Q: The target is a DUF4404 family protein from an Anaerolineales bacterium, possibly one domain of it.

Target: MNNQEIDQLLEKLKNEIEGIQPDDEKGQALLRELLADIRELLERAESKQAPASMLGRLQASIDHFEVTHPELTAALSSLSAILSNAGI

Starting minibinder: DELIIVIGLLASYAYLKKNPDISEEKAEKLADQVKELIKKMIPDISDSELDFIDKILASIIDSVMSQ

Predicted complex (target, then binder):
Amino acid sequence: MNNQEIDQLLEKLKNEIEGIQPDDEKGQALLRELLADIRELLERAESKQAPASMLGRLQASIDHFEVTHPELTAALSSLSAILSNAGI
Amino acid sequence: DELIIVIGLLASYAYLKKNPDISEEKAEKLADQVKELIKKMIPDISDSELDFIDKILASIIDSVMSQ
């Protein structure tokens, strides 16, 4: 069932992301800054365009993790593939 | 919360980067599915927050596909 598979993959991704910190200071900083960006935008609760700095940070994160944690980027792509295959 | 949103945004970027031949229509469908996942996992999320996430996802598609 797609929902159960998605829930398991999300939990795995969450644990892998939270576990990056000991070995990857740059990855930790990128994630911390992304989380702070999202928190700040949600706290304002106003409709604004996505900041260019957030897009750049997303790009830098994926580029970094492809080199340092290729299993993480593969798992992220797998989540998207499952969502795409779930269809409407 | 914020981590679920970050996961969704990262998943979108990673997939689109690995699949550069994806059509714009399919990329937008993926973005809709990611937004629905976020809404499912954060049921208290407001419509204004979802609208902003939708704008971020559209910007990701534009950024990746216009390389």

How does the binder sit?

A: Every structure and outcome here is a computational prediction, not a measurement. The binder has three helices. The first lies among the target's helices, contacting Ile17, Ile38, Ile62 and Leu76. The second meets target Leu10, Leu79 and Leu83, and the third runs from target Leu41 to Leu58. This design is our initial baseline.

Q: Is predicted binding lower or higher after changing the binder's glutamate 2 to methionine and leucine 10 to phenylalanine?

A: Far lower, with no reliable pose. Methionine cannot keep Glu2's salt bridge to target Arg39, and phenylalanine may crowd the space among target Leu58, Ile62 and Leu76. Either could be responsible.

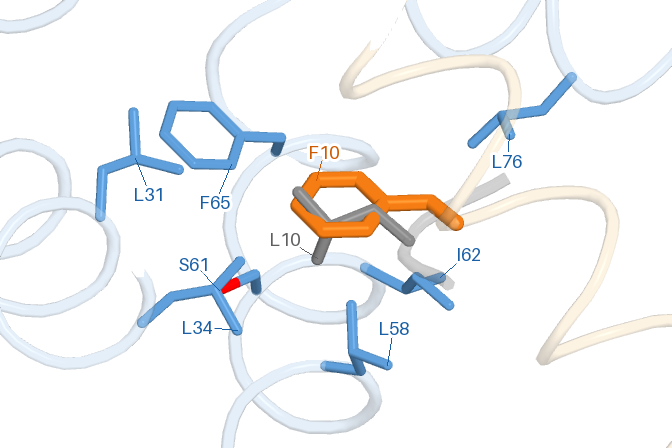
Leucine 10 to phenylalanine near target Leu58, Ile62 and Leu76, with the old side chain gray, the new orange and target residues blue. The close-ups each come from a single predicted structure, whose polar contacts are dashed; the description keeps to bonds found in a majority of the models.

Q: Explain what alanine 14 to asparagine and phenylalanine 52 to valine do.

A: They enhance predicted binding and become the baseline. Asn14 keeps the contact with target Ile62 and adds a hydrogen bond to Ser77. Val52 stays against target Leu41, trading Lys48, Gln49 and Ala50 for Leu42 and Ala45. Both plausibly help, although binder Lys17 loses its salt bridge to target Glu66.

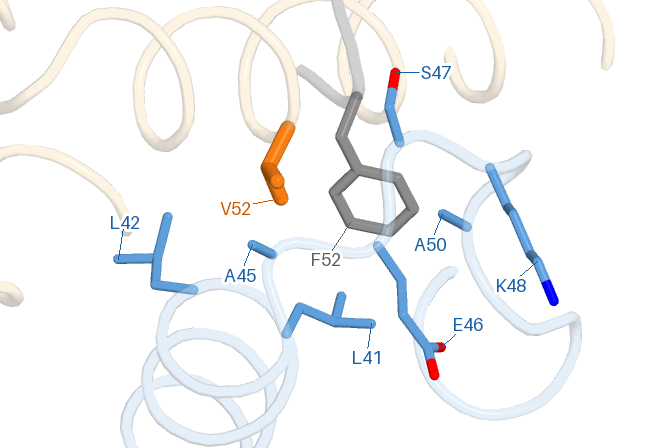
Phenylalanine 52 to valine, beside target Leu41, Leu42 and Ala45.

Q: What is the predicted effect of leucine 10 to glutamine with serine 59 to aspartate?

A: Negative, strongly so, and the pose becomes uncertain. Glutamine brings a polar amide to a hydrophobic site. Aspartate replaces a serine that hydrogen-bonds to the backbone of target Ala50. Burying either new group is probably costly.

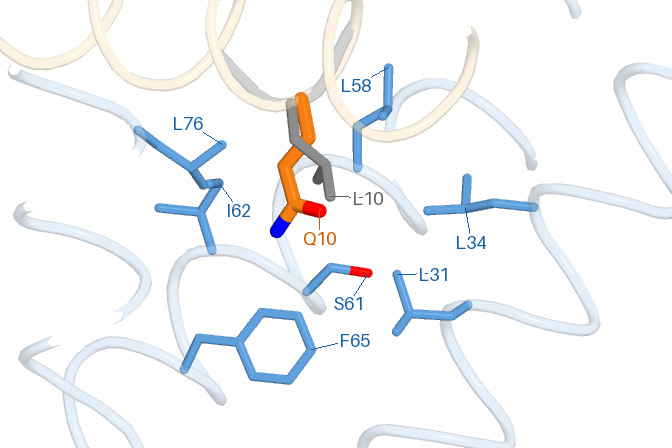
Leucine 10 to glutamine, overlaid on the earlier pose near target Leu58, Ile62 and Leu76.

Q: Is predicted binding better after glutamate 2 to tryptophan and valine 34 to asparagine, or not?

A: It's much worse. Trp2 lies against target Arg39 and Leu42, but the salt bridge is gone. Asn34, like valine, only grazes target Leu83. The lost charge pair may matter, or asparagine may destabilize the binder's second helix.

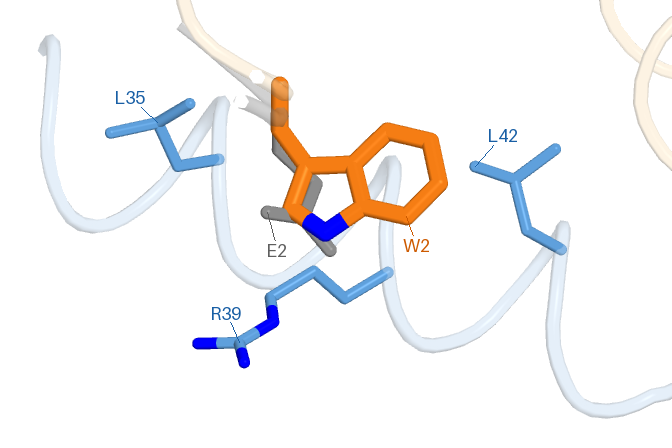
Glutamate 2 to tryptophan, beside target Arg39 and Leu42.

Q: True or false: with glutamine 33 to valine, valine 34 to tryptophan and isoleucine 56 to tryptophan, predicted binding falls below the baseline.

A: True. Trp34 reaches target Leu10, Leu79 and Leu83, and Trp56 adds Ile38. However, Val33 loses target Gly87, and binder Val52 and Ser59 lose target Leu41 and Leu55, respectively. The large rings may displace their neighbors.

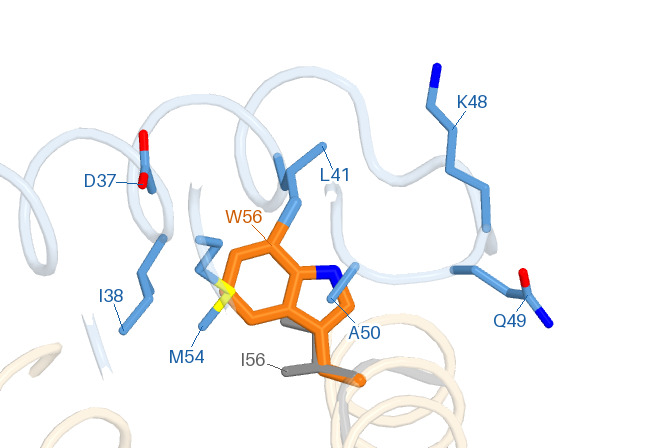
Isoleucine 56 to tryptophan, among target Ile38, Leu41, Ala50 and Met54.

Q: Does methionine 41 to glutamine lower or raise predicted binding?

A: Neither; it is essentially the same, so methionine stays. Gln41 still touches target Leu10 and adds a hydrogen bond to Asp7, while binder Leu37 loses target Ile6. These may cancel out.

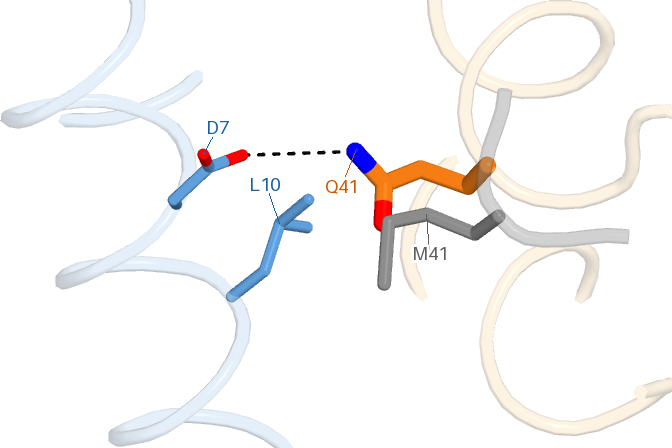
Methionine 41 to glutamine, beside target Asp7 and Leu10.

Q: What do tyrosine 15 to glutamate, lysine 40 to arginine and valine 52 to isoleucine do?

A: They leave predicted binding about unchanged and are not kept. Glu15 hydrogen-bonds to target Ser80, where tyrosine bonded to Ser84. Arg40 preserves the salt bridge to target Asp7, and Ile52 has the same partners as valine. The interactions are largely like for like.

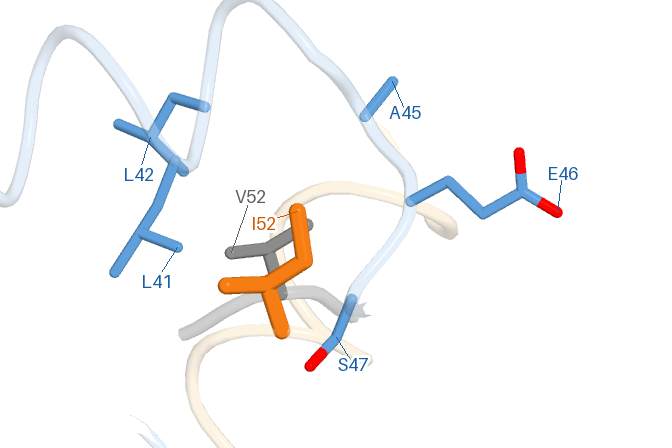
Valine 52 to isoleucine, beside target Leu41, Leu42 and Ala45.

Q: What is the predicted effect of lysine 18 to arginine with serine 63 to tyrosine?

A: Positive, and both join the baseline. Ser63 hardly reached target Leu55, whereas tyrosine rests on it and hydrogen-bonds to Gln59. Arg18 gives up lysine's salt bridge to target Glu66, but binder Lys17 regains its own. Tyrosine's reach is a plausible cause, though it is not tested alone.

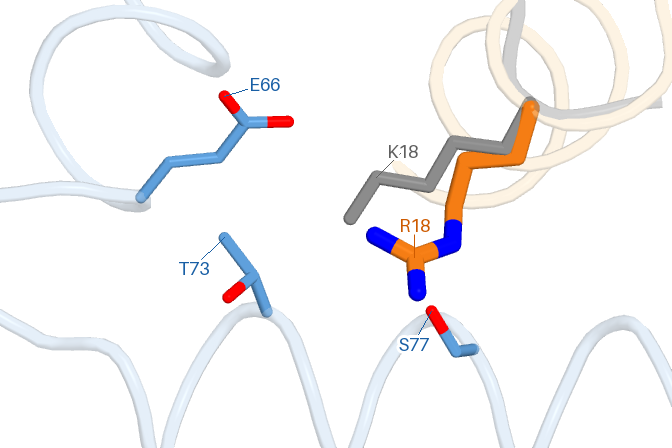
Lysine 18 to arginine, near target Glu66 and Ser77.

Q: Is predicted binding better after tyrosine 15 to serine?

A: Not better; about unchanged, and tyrosine stays. Serine only brushes target Ser80, losing the ring's packing and the hydrogen bond to Ser84. Those contacts apparently contribute little.

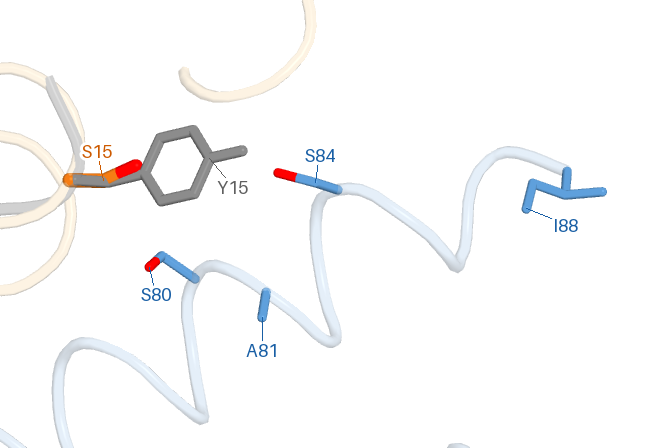
Tyrosine 15 to serine, near target Ser80 and Ser84.

Q: True or false: tyrosine 13 to phenylalanine, asparagine 14 to leucine and lysine 55 to serine weaken predicted binding.

A: False; it improves, and all three enter the baseline. Phe13 adds target Leu58 to Gln59 and Ile62. Leu14 gives up the hydrogen bond but nestles against target Ile62, Thr73, Leu76 and Ser77. Ser55 keeps target Ser47 and Lys48, losing Gln49. Fuller hydrophobic packing by the first helix is a likely explanation.

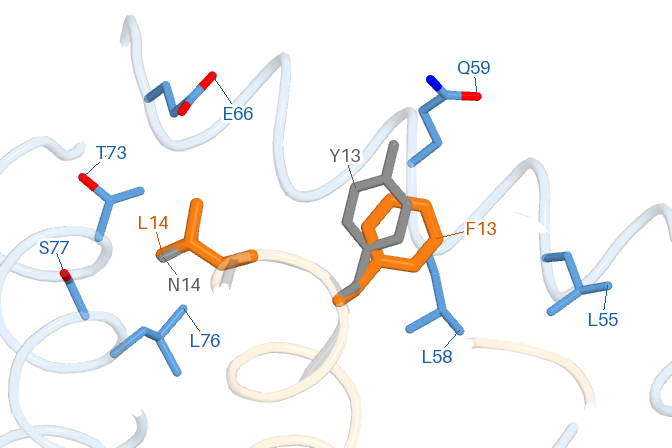
Asparagine 14 to leucine and tyrosine 13 to phenylalanine, near target Leu58, Gln59, Thr73 and Leu76.

Q: Is predicted binding lower or higher after leucine 30 to threonine and tyrosine 63 to leucine?

A: Lower. Thr30 keeps target Ser84 but loses Leu83. Leu63 keeps target Leu55 but loses its packing and hydrogen bond with Gln59. Both side chains are smaller, and either loss could account for the decline.

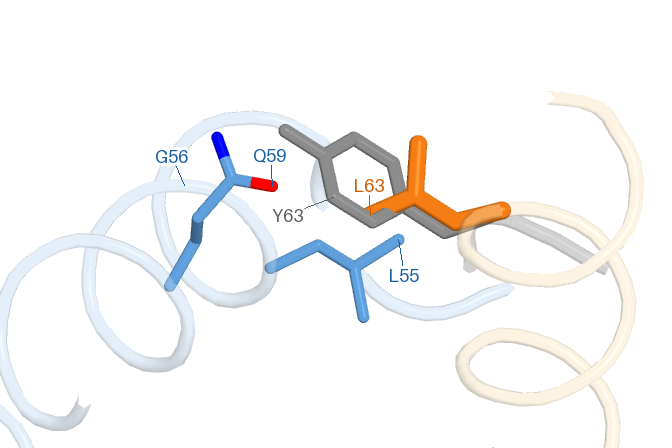
Tyrosine 63 to leucine, beside target Leu55 and Gln59.

Q: Explain what isoleucine 7 to leucine and glutamate 49 to leucine do.

A: They impair predicted binding. Leu7 still meets target Leu13 and Ile17, and Leu49 still meets Leu42, so the contacts don't explain the drop.

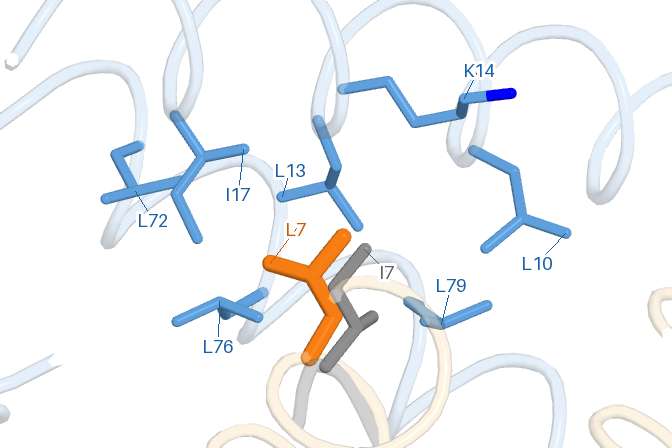
Isoleucine 7 to leucine, beside target Leu13 and Ile17.

Q: What is the predicted effect of aspartate 1 to serine?

A: Positive, and Ser1 is carried forward. Neither residue holds a steady contact with the target, so the contacts offer no reason for the gain.

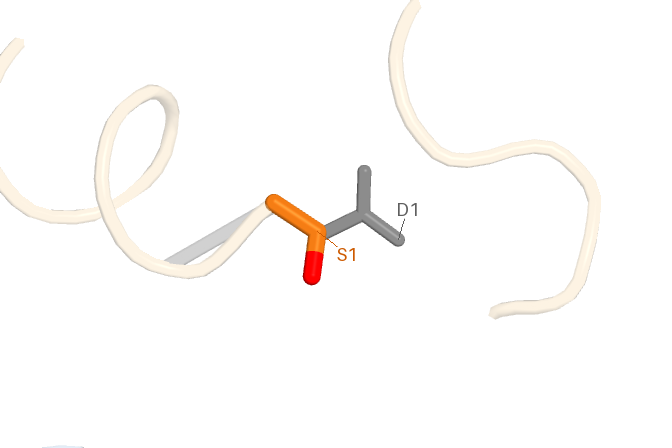
Aspartate 1 to serine, with no target residue close enough to be drawn.

Q: Is predicted binding better after lysine 17 to tyrosine, or not?

A: It's far worse, and no dependable pose emerges. Lys17 forms salt bridges with target Asp63 and Glu66, which an uncharged ring cannot replace. As the only substitution, it carries the blame, probably through lost charge or added bulk.

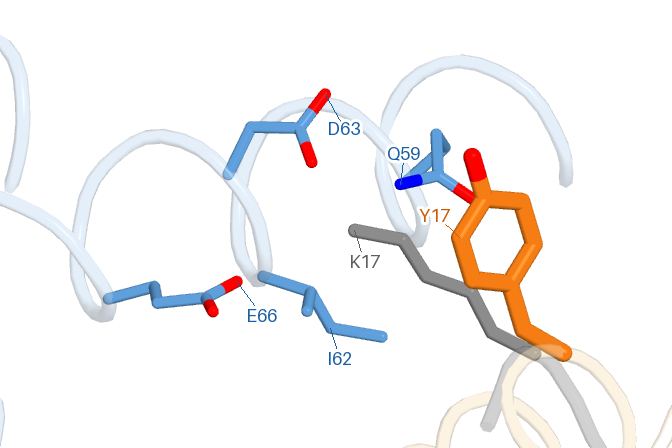
Lysine 17 to tyrosine, near target Asp63 and Glu66.

Q: True or false: with isoleucine 7 to arginine and aspartate 51 to tyrosine, predicted binding no longer matches the baseline.

A: True; it falls sharply, leaving the pose in doubt. Ile7 sat against hydrophobic Leu13 and Ile17 of the target, while Asp51 only skimmed its Ser47. Arginine's charge in that oily site is the likelier culprit.

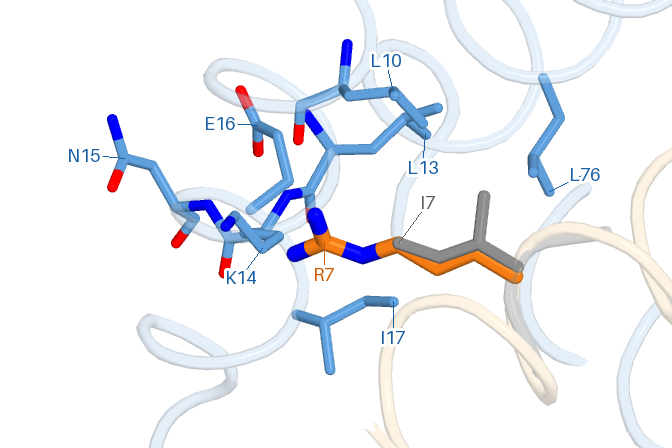
Isoleucine 7 to arginine, overlaid on the earlier pose near target Leu13 and Ile17.

Q: Do leucine 10 to alanine and glutamate 49 to proline lower or raise predicted binding?

A: They lower it. Ala10 retains target Leu76 but no longer reaches Leu58 or Ile62, probably leaving a gap. Pro49 nearly loses target Leu42 and could also alter the binder's third helix.

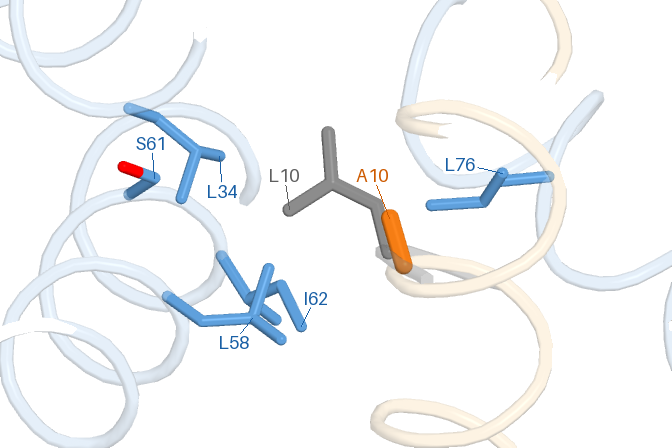
Leucine 10 to alanine, near target Leu58, Ile62 and Leu76.

Q: What do leucine 10 to valine and phenylalanine 13 to valine do?

A: They severely impair predicted binding. Val10 loses target Leu58, and Val13 loses target Gln59. Shrinking adjacent side chains probably underfills this patch, and valine also favors helices less than leucine does.

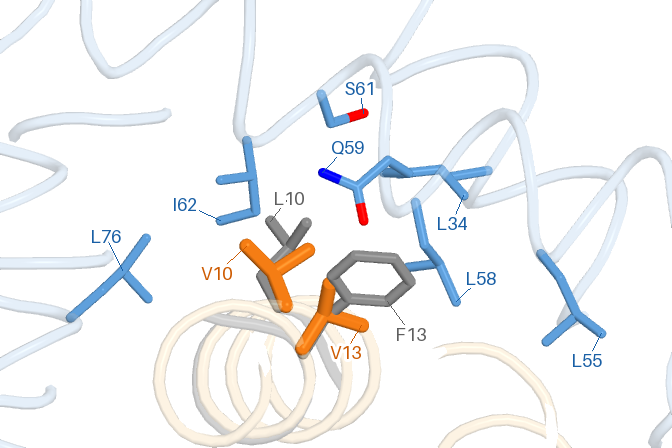
Leucine 10 to valine and phenylalanine 13 to valine, near target Leu58, Gln59 and Ile62.

Q: What is the predicted effect of leucine 3 to isoleucine, tyrosine 15 to phenylalanine and lysine 29 to tyrosine?

A: Neutral, so the baseline stands. Ile3 loosens against target Lys14 and Ile17. Phe15 keeps its packing on target Ser80 and Ser84 without the hydrogen bond, and Tyr29 picks up Ser84. Small gains and losses may balance.

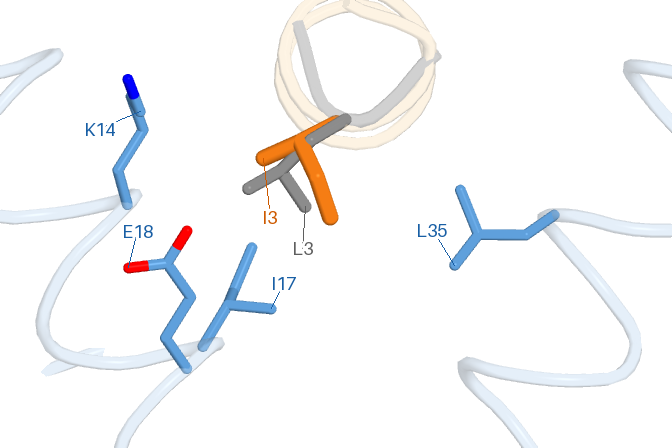
Leucine 3 to isoleucine, near target Lys14, Ile17 and Leu35.

Q: Which design is best overall?

A: The baseline reached with aspartate 1 to serine: SELIIVIGLLASFLYLKRNPDISEEKAEKLADQVKELIKKMIPDISDSELDVIDSILASIIDYVMSQ

It also carries Phe13, Leu14, Arg18, Val52, Ser55 and Tyr63. Its predicted binding is far better than the start's, and the interface is modelled confidently. In this model, Arg18 does form a salt bridge with target Glu66, while Tyr63 contacts only Leu55.

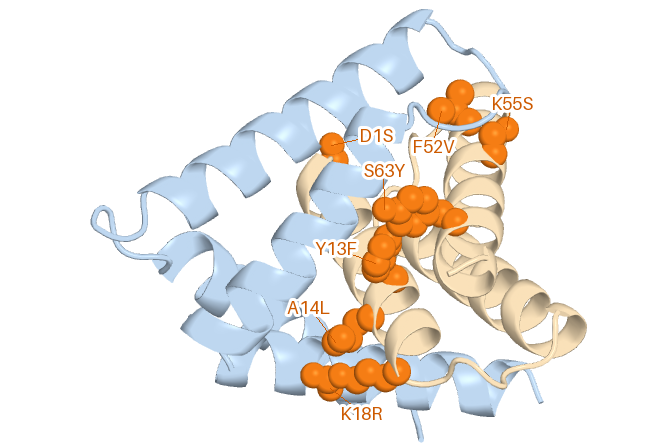
The final complex, with the target pale blue, the binder pale orange and side chains differing from the start as orange spheres.

Q: What does this target want from a binder?

A: The predictions favor well-fitted hydrophobic side chains along the binder's first helix: Ile7 against target Leu13 and Ile17, and Leu10, Phe13 and Leu14 over target Leu58, Ile62 and Leu76. Every step replacing binder Leu10 fares worse, though each includes another substitution.

Beside that core, they favor complementary charges, most clearly binder Lys17 facing target Asp63 and Glu66, and more tentatively binder Glu2 facing target Arg39. On the third helix, they lean toward valine or isoleucine at 52 near target Leu41, a small serine at 59, and tyrosine at 63 over target Leu55. Binder position 15 tolerates variety, and 41 accepts glutamine.

They argue against putting polar or charged groups into the hydrophobic core, shrinking its side chains, removing Lys17's charge, or adding large rings just to touch more of the target.